The target is a protein containing a lysozyme inhibitor LprI N-terminal domain, from a bacterium of the candidate phyla; the sequence may represent just one domain. Its binding site is mostly helical, with aromatic and aliphatic side chains flanked by charged ones and a short loop. The binder is a 63-residue miniprotein with two helices.

Target sequence: MGWWALPLVLVGFWGITQLDLDCAHKSRSRAQLDRILLAEIETAEDFAQAALGEALGGCLKGADPERCRTETRQRFGTAWTKQKAQIEEKYRRILEEFEVRCRASLT

Starting binder: SRSREERRALIEQLYDFASDFLRELSELDDDDDDDDYKIRSIEIFLDFLENQLEFLDDVFDDD

Every structure and change in binding described here is computed rather than measured. Each candidate is compared with the template, the best design up to that point, and all mutations are in the binder.

## Ser3Leu

Ser3, in the first helix, hydrogen-bonds to target Glu54. The Ser3Leu variant's predicted affinity stays level with the template's. Leucine rests against the same glutamate, apparently trading a polar contact for packing of similar value. The template is unchanged.

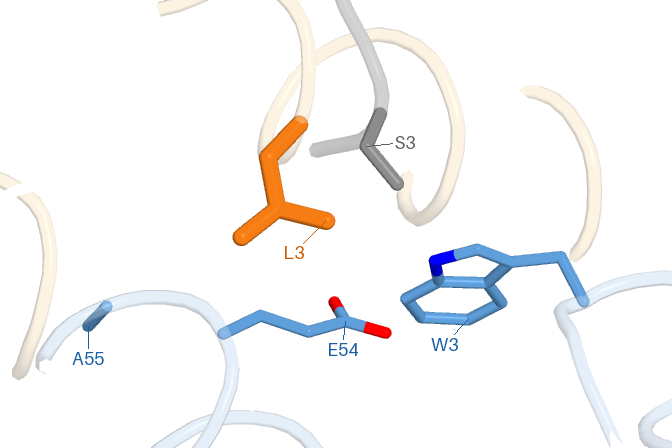
Ser3Leu near target Trp3, Glu54 and Ala55, with the old side chain gray, the new one orange and target residues blue. Only one of the repeated predictions is pictured each time, with dashes for its possible hydrogen bonds; a bond that most other predictions lack is treated as absent in the text.

## Arg7Ala/Ile44Leu

Arg7, in the first helix, touches target Ala51 and forms a salt bridge with target Glu54; Ile44, in the second, lies against target Ile94. With both mutations, the predicted result is improved binding, and this becomes the template. Ala7 meets target Trp3, while Leu44 reaches target Lys90 and Tyr91. Binder Ser3, Leu10 and Ile11 also gain packing. Removing the long arginine may let the first helix settle closer, but neither mutation is tested alone.

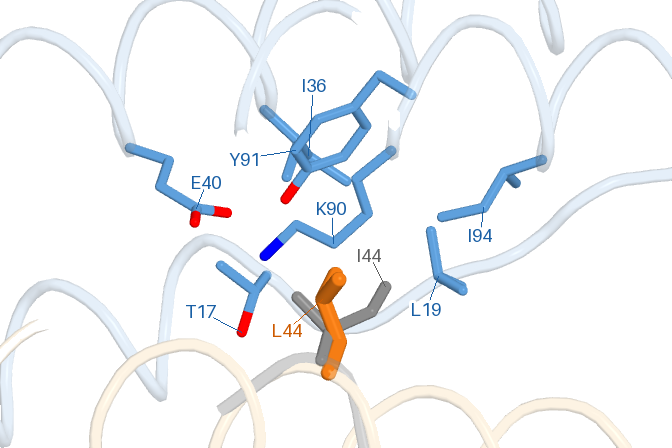
Ile44Leu among target Thr17, Leu19, Ile36, Glu40, Lys90, Tyr91 and Ile94.

## Asp36Trp/Phe45Ile

In the second helix, Asp36 grazes target Arg101, and Phe45 contacts target Phe13 and Trp14. When Asp36Trp/Phe45Ile is introduced, the modelled complex is about as tight as before. Trp36 spreads over target Leu21, Glu97, Phe98 and Arg101, while Ile45 retains only Trp14. A gain may offset a loss, and the pair is not adopted.

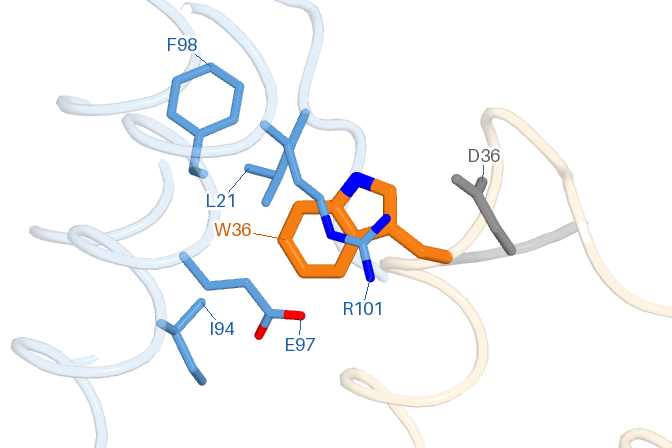
Asp36Trp beside target Leu21, Ile94, Glu97, Phe98 and Arg101.

## Ser1Arg/Phe48Lys

Terminal Ser1 makes a backbone hydrogen bond with target Glu54. Phe48, midway along the second helix, nestles among target Leu10, Phe13, Glu40, Thr43 and Ala44. The predicted consequence is greatly weakened binding, so the template stands. Arg1 only brushes target Lys61; Lys48 touches Glu40 and hydrogen-bonds to Thr43 but loses the nonpolar partners. Exchanging an enclosed ring for a charge is the likelier cause, though the two effects are not separated.

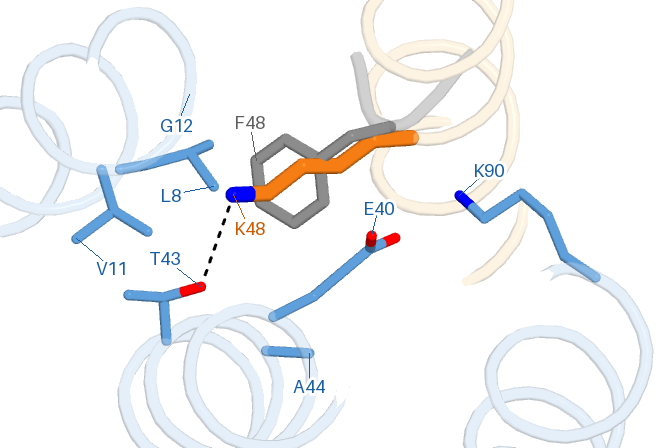
Phe48Lys with target Leu8, Val11, Gly12, Glu40, Thr43, Ala44 and Lys90.

## Arg40His/Gln52Met

Both positions lie in the second helix: Arg40 near the like charge of target Arg101, and Gln52 against target Phe47, with a hydrogen bond to Gln83. By prediction, Arg40His/Gln52Met is a loss for binding, and it is dropped. His40 contacts target Leu19, and Met52 contacts target Leu10 and Phe47. These reasonable-looking contacts do not explain the decline.

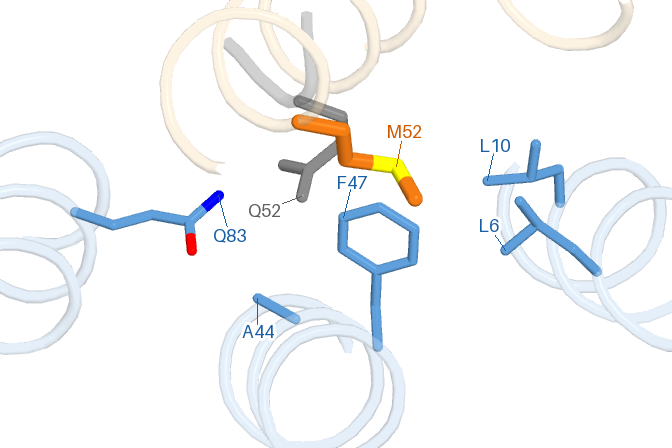
Gln52Met amid target Leu6, Leu10, Ala44, Phe47 and Gln83.

## Ser3Arg

Ser3 now rests on target Trp3. The Ser3Arg variant's predicted affinity sinks below the template's, and serine stays. Arginine keeps Trp3 and adds a salt bridge to target Glu54, while binder Phe60 loses target Phe76. An exposed ion pair often yields little, because both charges must shed water, and here it may not repay the disturbance elsewhere.

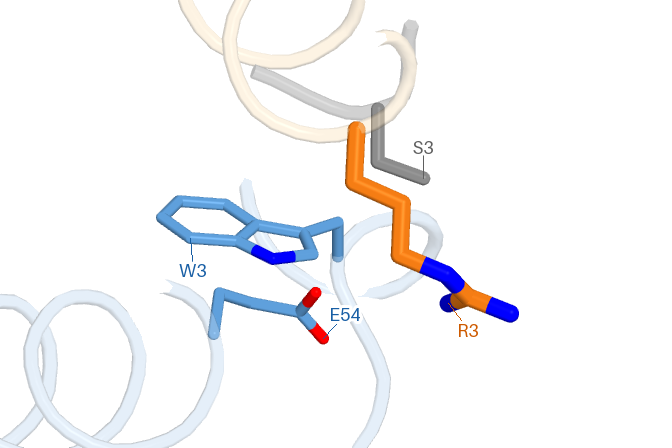
Ser3Arg next to target Trp3 and Glu54.

## Gln52Leu

Gln52 lies on target Phe47 and hydrogen-bonds to target Gln83. Were the binder to take on Gln52Leu, binding would be expected to improve, and this candidate becomes the template. Leucine gives up the hydrogen bond but touches both Ala44 and Phe47 of the target, while binder Asn51 regains a backbone hydrogen bond with Gln83. A compact, branched hydrocarbon seems to suit this nonpolar niche better than an amide.

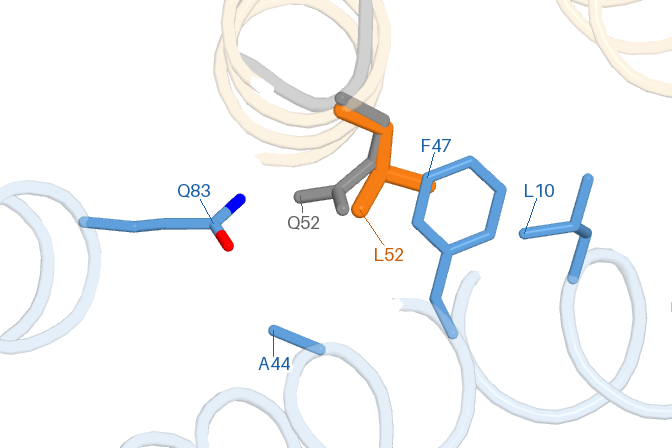
Gln52Leu with target Leu10, Ala44, Phe47 and Gln83.

## Ser3Arg/Ser41Asn

Ser3 contacts target Trp3. Ser41, in the second helix, hydrogen-bonds to the backbone of target Thr17 and Leu19 and touches Gln18. With both replaced, the modelled complex is much weaker, and the pair is discarded. Arg3 meets target Trp4 and pairs with Glu54, which binder Arg4 no longer bridges. Asn41 packs against target Ile16, Thr17 and Leu19 but keeps only the Leu19 hydrogen bond. Two polar anchors thus appear disturbed at once.

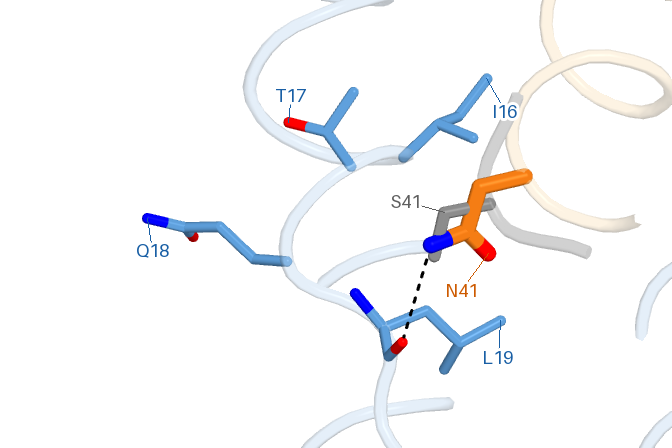
Ser41Asn beside target Ile16, Thr17, Gln18 and Leu19.

## Phe17Trp/Leu56Asn

Phe17, in the first helix, leans on target Trp14; Leu56, in the second, on target Phe47. The computed consequence is sharply weakened binding, and neither mutation is kept. Trp17 hardly reaches Trp14, and Asn56 sets a polar amide against Phe47. Poorer packing at either site could be responsible, as could asparagine's low helix propensity.

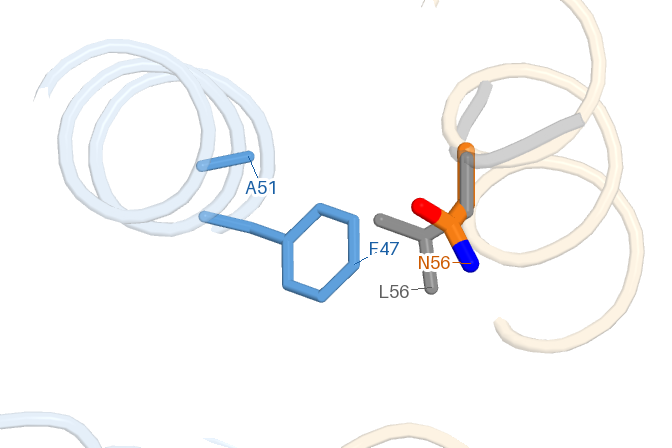
Leu56Asn near target Phe47 and Ala51.

## Ser41Asn

Here the serine bonded to the backbone of target Thr17 and Leu19 is changed alone. The prediction makes Ser41Asn a loss for binding, leaving the template in place. Asparagine again holds only Leu19, and binder Arg40 loses its salt bridge to target Glu97. A small hydroxyl, able both to donate and to accept, probably fits this stretch of backbone more closely than the longer amide.

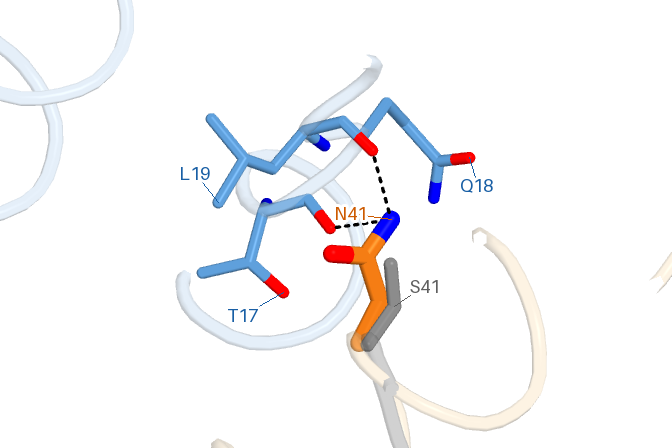
Ser41Asn against target Thr17, Gln18 and Leu19.

## Phe17Ala/Asp47Ser

Phe17 touches target Trp14, while Asp47, in the second helix, pairs with target Lys90 close to the like charge of Glu40. This variant's predicted affinity stays level with the template's, and it is not carried forward. Ala17 makes no lasting contact, but binder Phe21 and Ile42 now meet Trp14. Ser47 hydrogen-bonds to Lys90. Neighbors may cover for the missing ring, and relief of repulsion may balance the lost salt bridge.

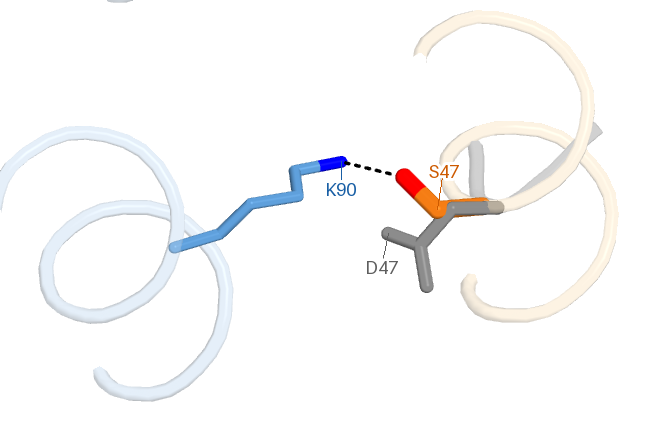
Asp47Ser beside target Lys90.

## Asp62Gly

Asp62, in the binder's tail, has no persistent target partner. Substituting glycine is expected to leave binding unchanged. It too makes no lasting contact, consistent with a position outside the interface, and the template remains.

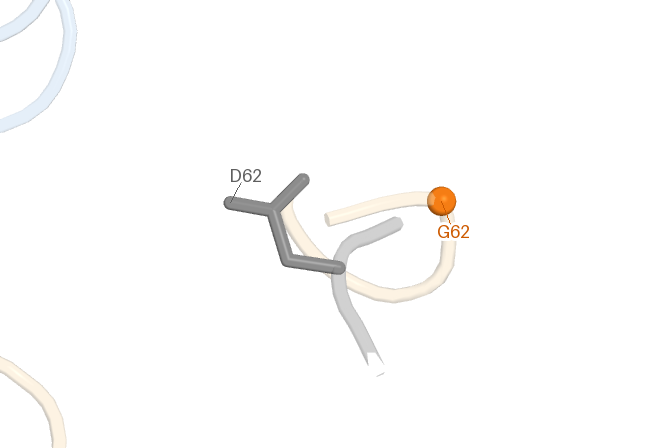
Asp62Gly, with the old binder laid onto the new pose and no target residue near enough to draw.

## Ser3Arg with Leu52 present

Ser3, still against target Trp3, is mutated alone in the current template. When Ser3Arg is introduced, the modelled complex is weaker, and the mutation is set aside. Arg3 touches target Trp3 and Glu54 without forming a salt bridge, and binder Arg4 loses both its salt bridge and its backbone hydrogen bond to Glu54. Adjacent arginines may compete for one carboxylate.

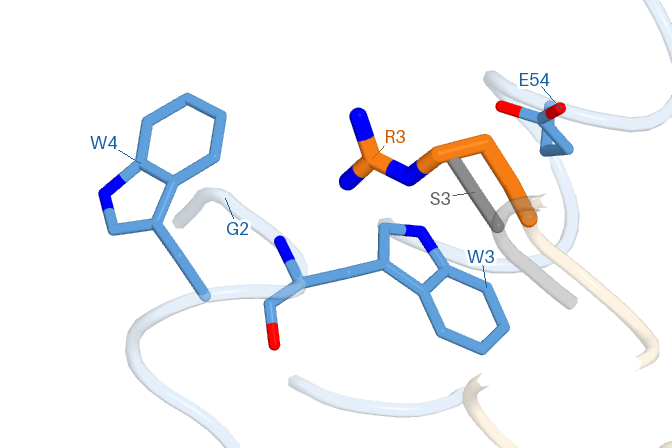
Ser3Arg near target Gly2, Trp3, Trp4 and Glu54.

## Leu10Tyr

Binder Leu10, in the first helix, contacts target Leu6 and Pro7. The predicted consequence of Leu10Tyr is preserved binding. The ring shifts onto target Pro7 and Leu10, suggesting that this surface accepts either hydrophobic shape. The template keeps leucine.

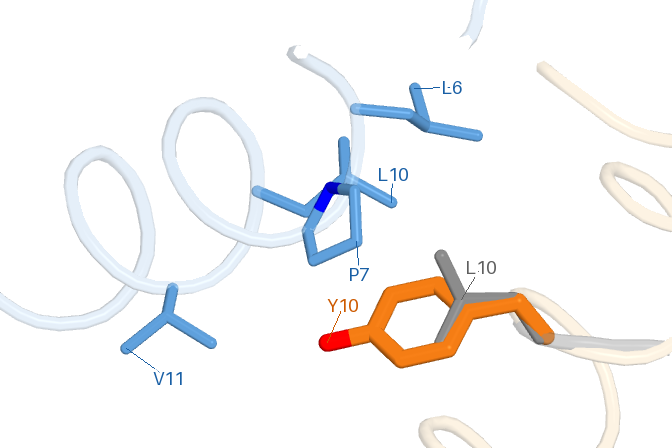
Binder Leu10Tyr with target Leu6, Pro7, Leu10 and Val11.

## Leu14Val

Leu14, a turn further along, rests on target Leu10. As modelled, Leu14Val makes little difference to binding and is not retained. The shorter valine scarcely reaches its partner, but binder Ile11 picks up target Leu6, and Phe21 picks up target Trp14. Packing along this helix appears able to redistribute.

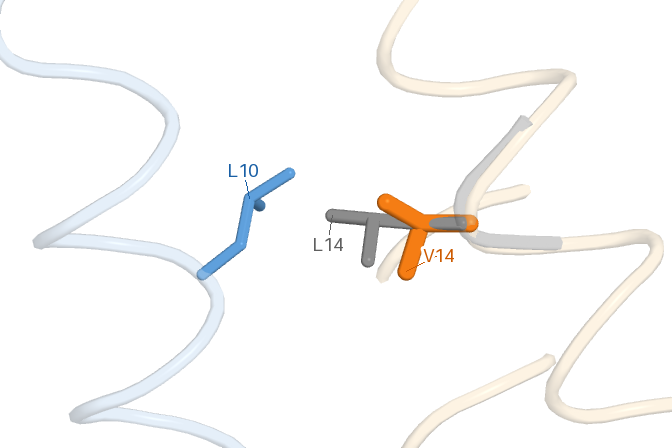
Leu14Val opposite target Leu10.

## Ala7Ser/Leu52Lys

Ala7 contacts target Trp3, and Leu52 contacts target Ala44 and Phe47. This variant's predicted affinity sinks far below the template's, so it is rejected. Ser7 hydrogen-bonds to the backbone of target Gly2 instead of packing on Trp3. Lys52 keeps both partners and hydrogen-bonds to target Gln83. A charge in this nonpolar niche is plausibly costly, although the serine may contribute.

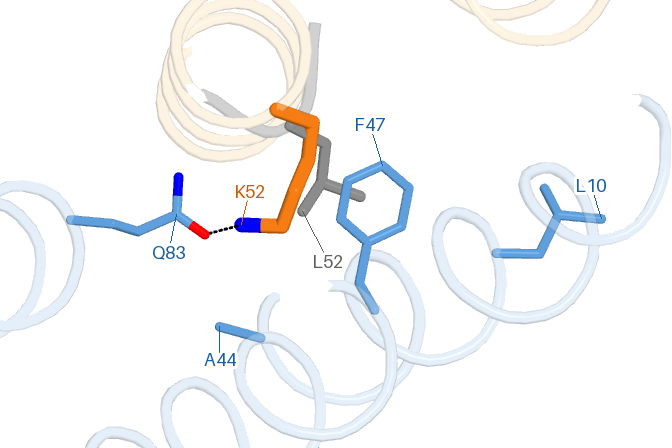
Leu52Lys among target Leu10, Ala44, Phe47 and Gln83.

## Arg4Val

Arg4, in the first helix, engages target Glu54 through packing, a salt bridge and a backbone hydrogen bond. With valine here, no real change in binding is predicted, and the template stands. Only the packing survives, while binder Phe21 gains target Trp14. The salt bridge therefore looks dispensable, and its loss alone is unlikely to explain the Ser3Arg results.

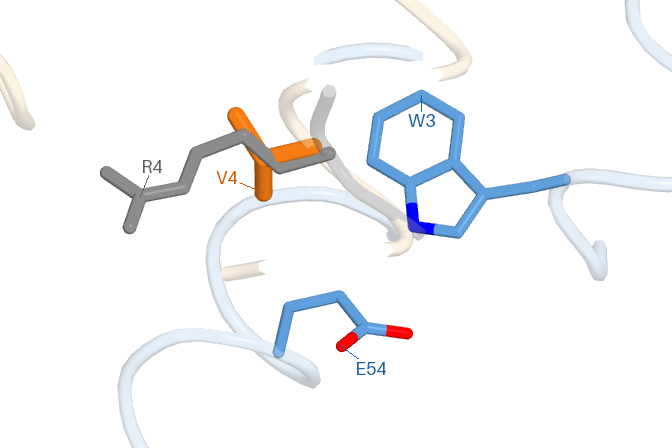
Arg4Val near target Trp3 and Glu54.

## Leu52Phe

Leu52 sits against target Ala44 and Phe47. When Leu52Phe is introduced, the modelled complex is much weaker, and leucine is retained. The ring keeps Phe47 but exchanges Ala44 for target Trp3, while binder Leu10 and Ile11 lose their hold on target Leu6 and Phe47, respectively. The niche seems to select for shape as well as hydrophobicity, with the bulky ring displacing the first helix.

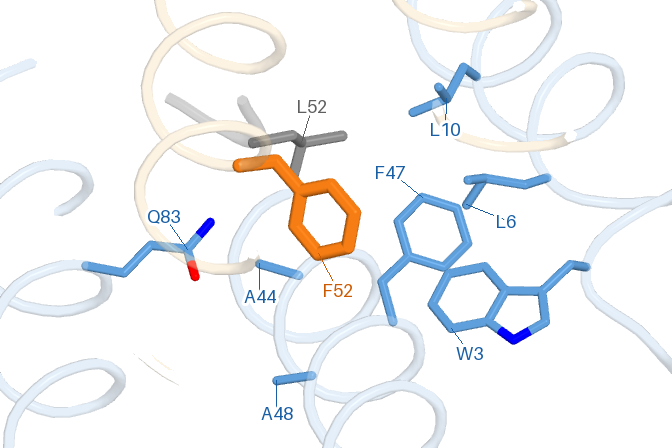
Leu52Phe surrounded by target Trp3, Leu6, Leu10, Ala44, Phe47, Ala48 and Gln83.

## What the target favors

The best design carries Arg7Ala/Ile44Leu/Gln52Leu. It has a confidently modelled interface and is predicted to bind far better than the starting binder.

Final binder: SRSREEARALIEQLYDFASDFLRELSELDDDDDDDDYKIRSIELFLDFLENLLEFLDDVFDDD

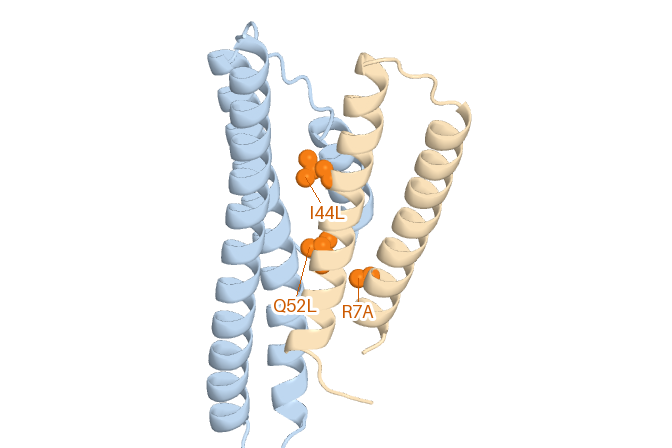
The final complex, with the target pale blue, the binder pale orange and side chains that differ from the start as orange spheres.

The predictions favor a hydrophobic face on the binder's second helix. Leucine at 52, against target Ala44 and Phe47, is the clearest preference. Around it, the models support keeping Phe48 among target Leu10, Phe13 and Thr43, and Leu56 on target Phe47, though both are changed only in pairs. Phe55, never mutated, packs broadly against target Phe47, Phe76 and Trp80. Ala7 by target Trp3 and Leu44 by target Tyr91 are favored together. Among polar contacts, the small Ser41 hydroxyl against the backbone of target Thr17 and Leu19 has the best support.

Binder positions 4, 10, 14 and 62 tolerate the substitutions tried. The predictions argue against arginine at 3, asparagine at 41 and phenylalanine at 52 and, less directly, against lysine at 48 or 52 and asparagine at 56. Overall, they favor closely fitted nonpolar packing over extra salt bridges at the rim.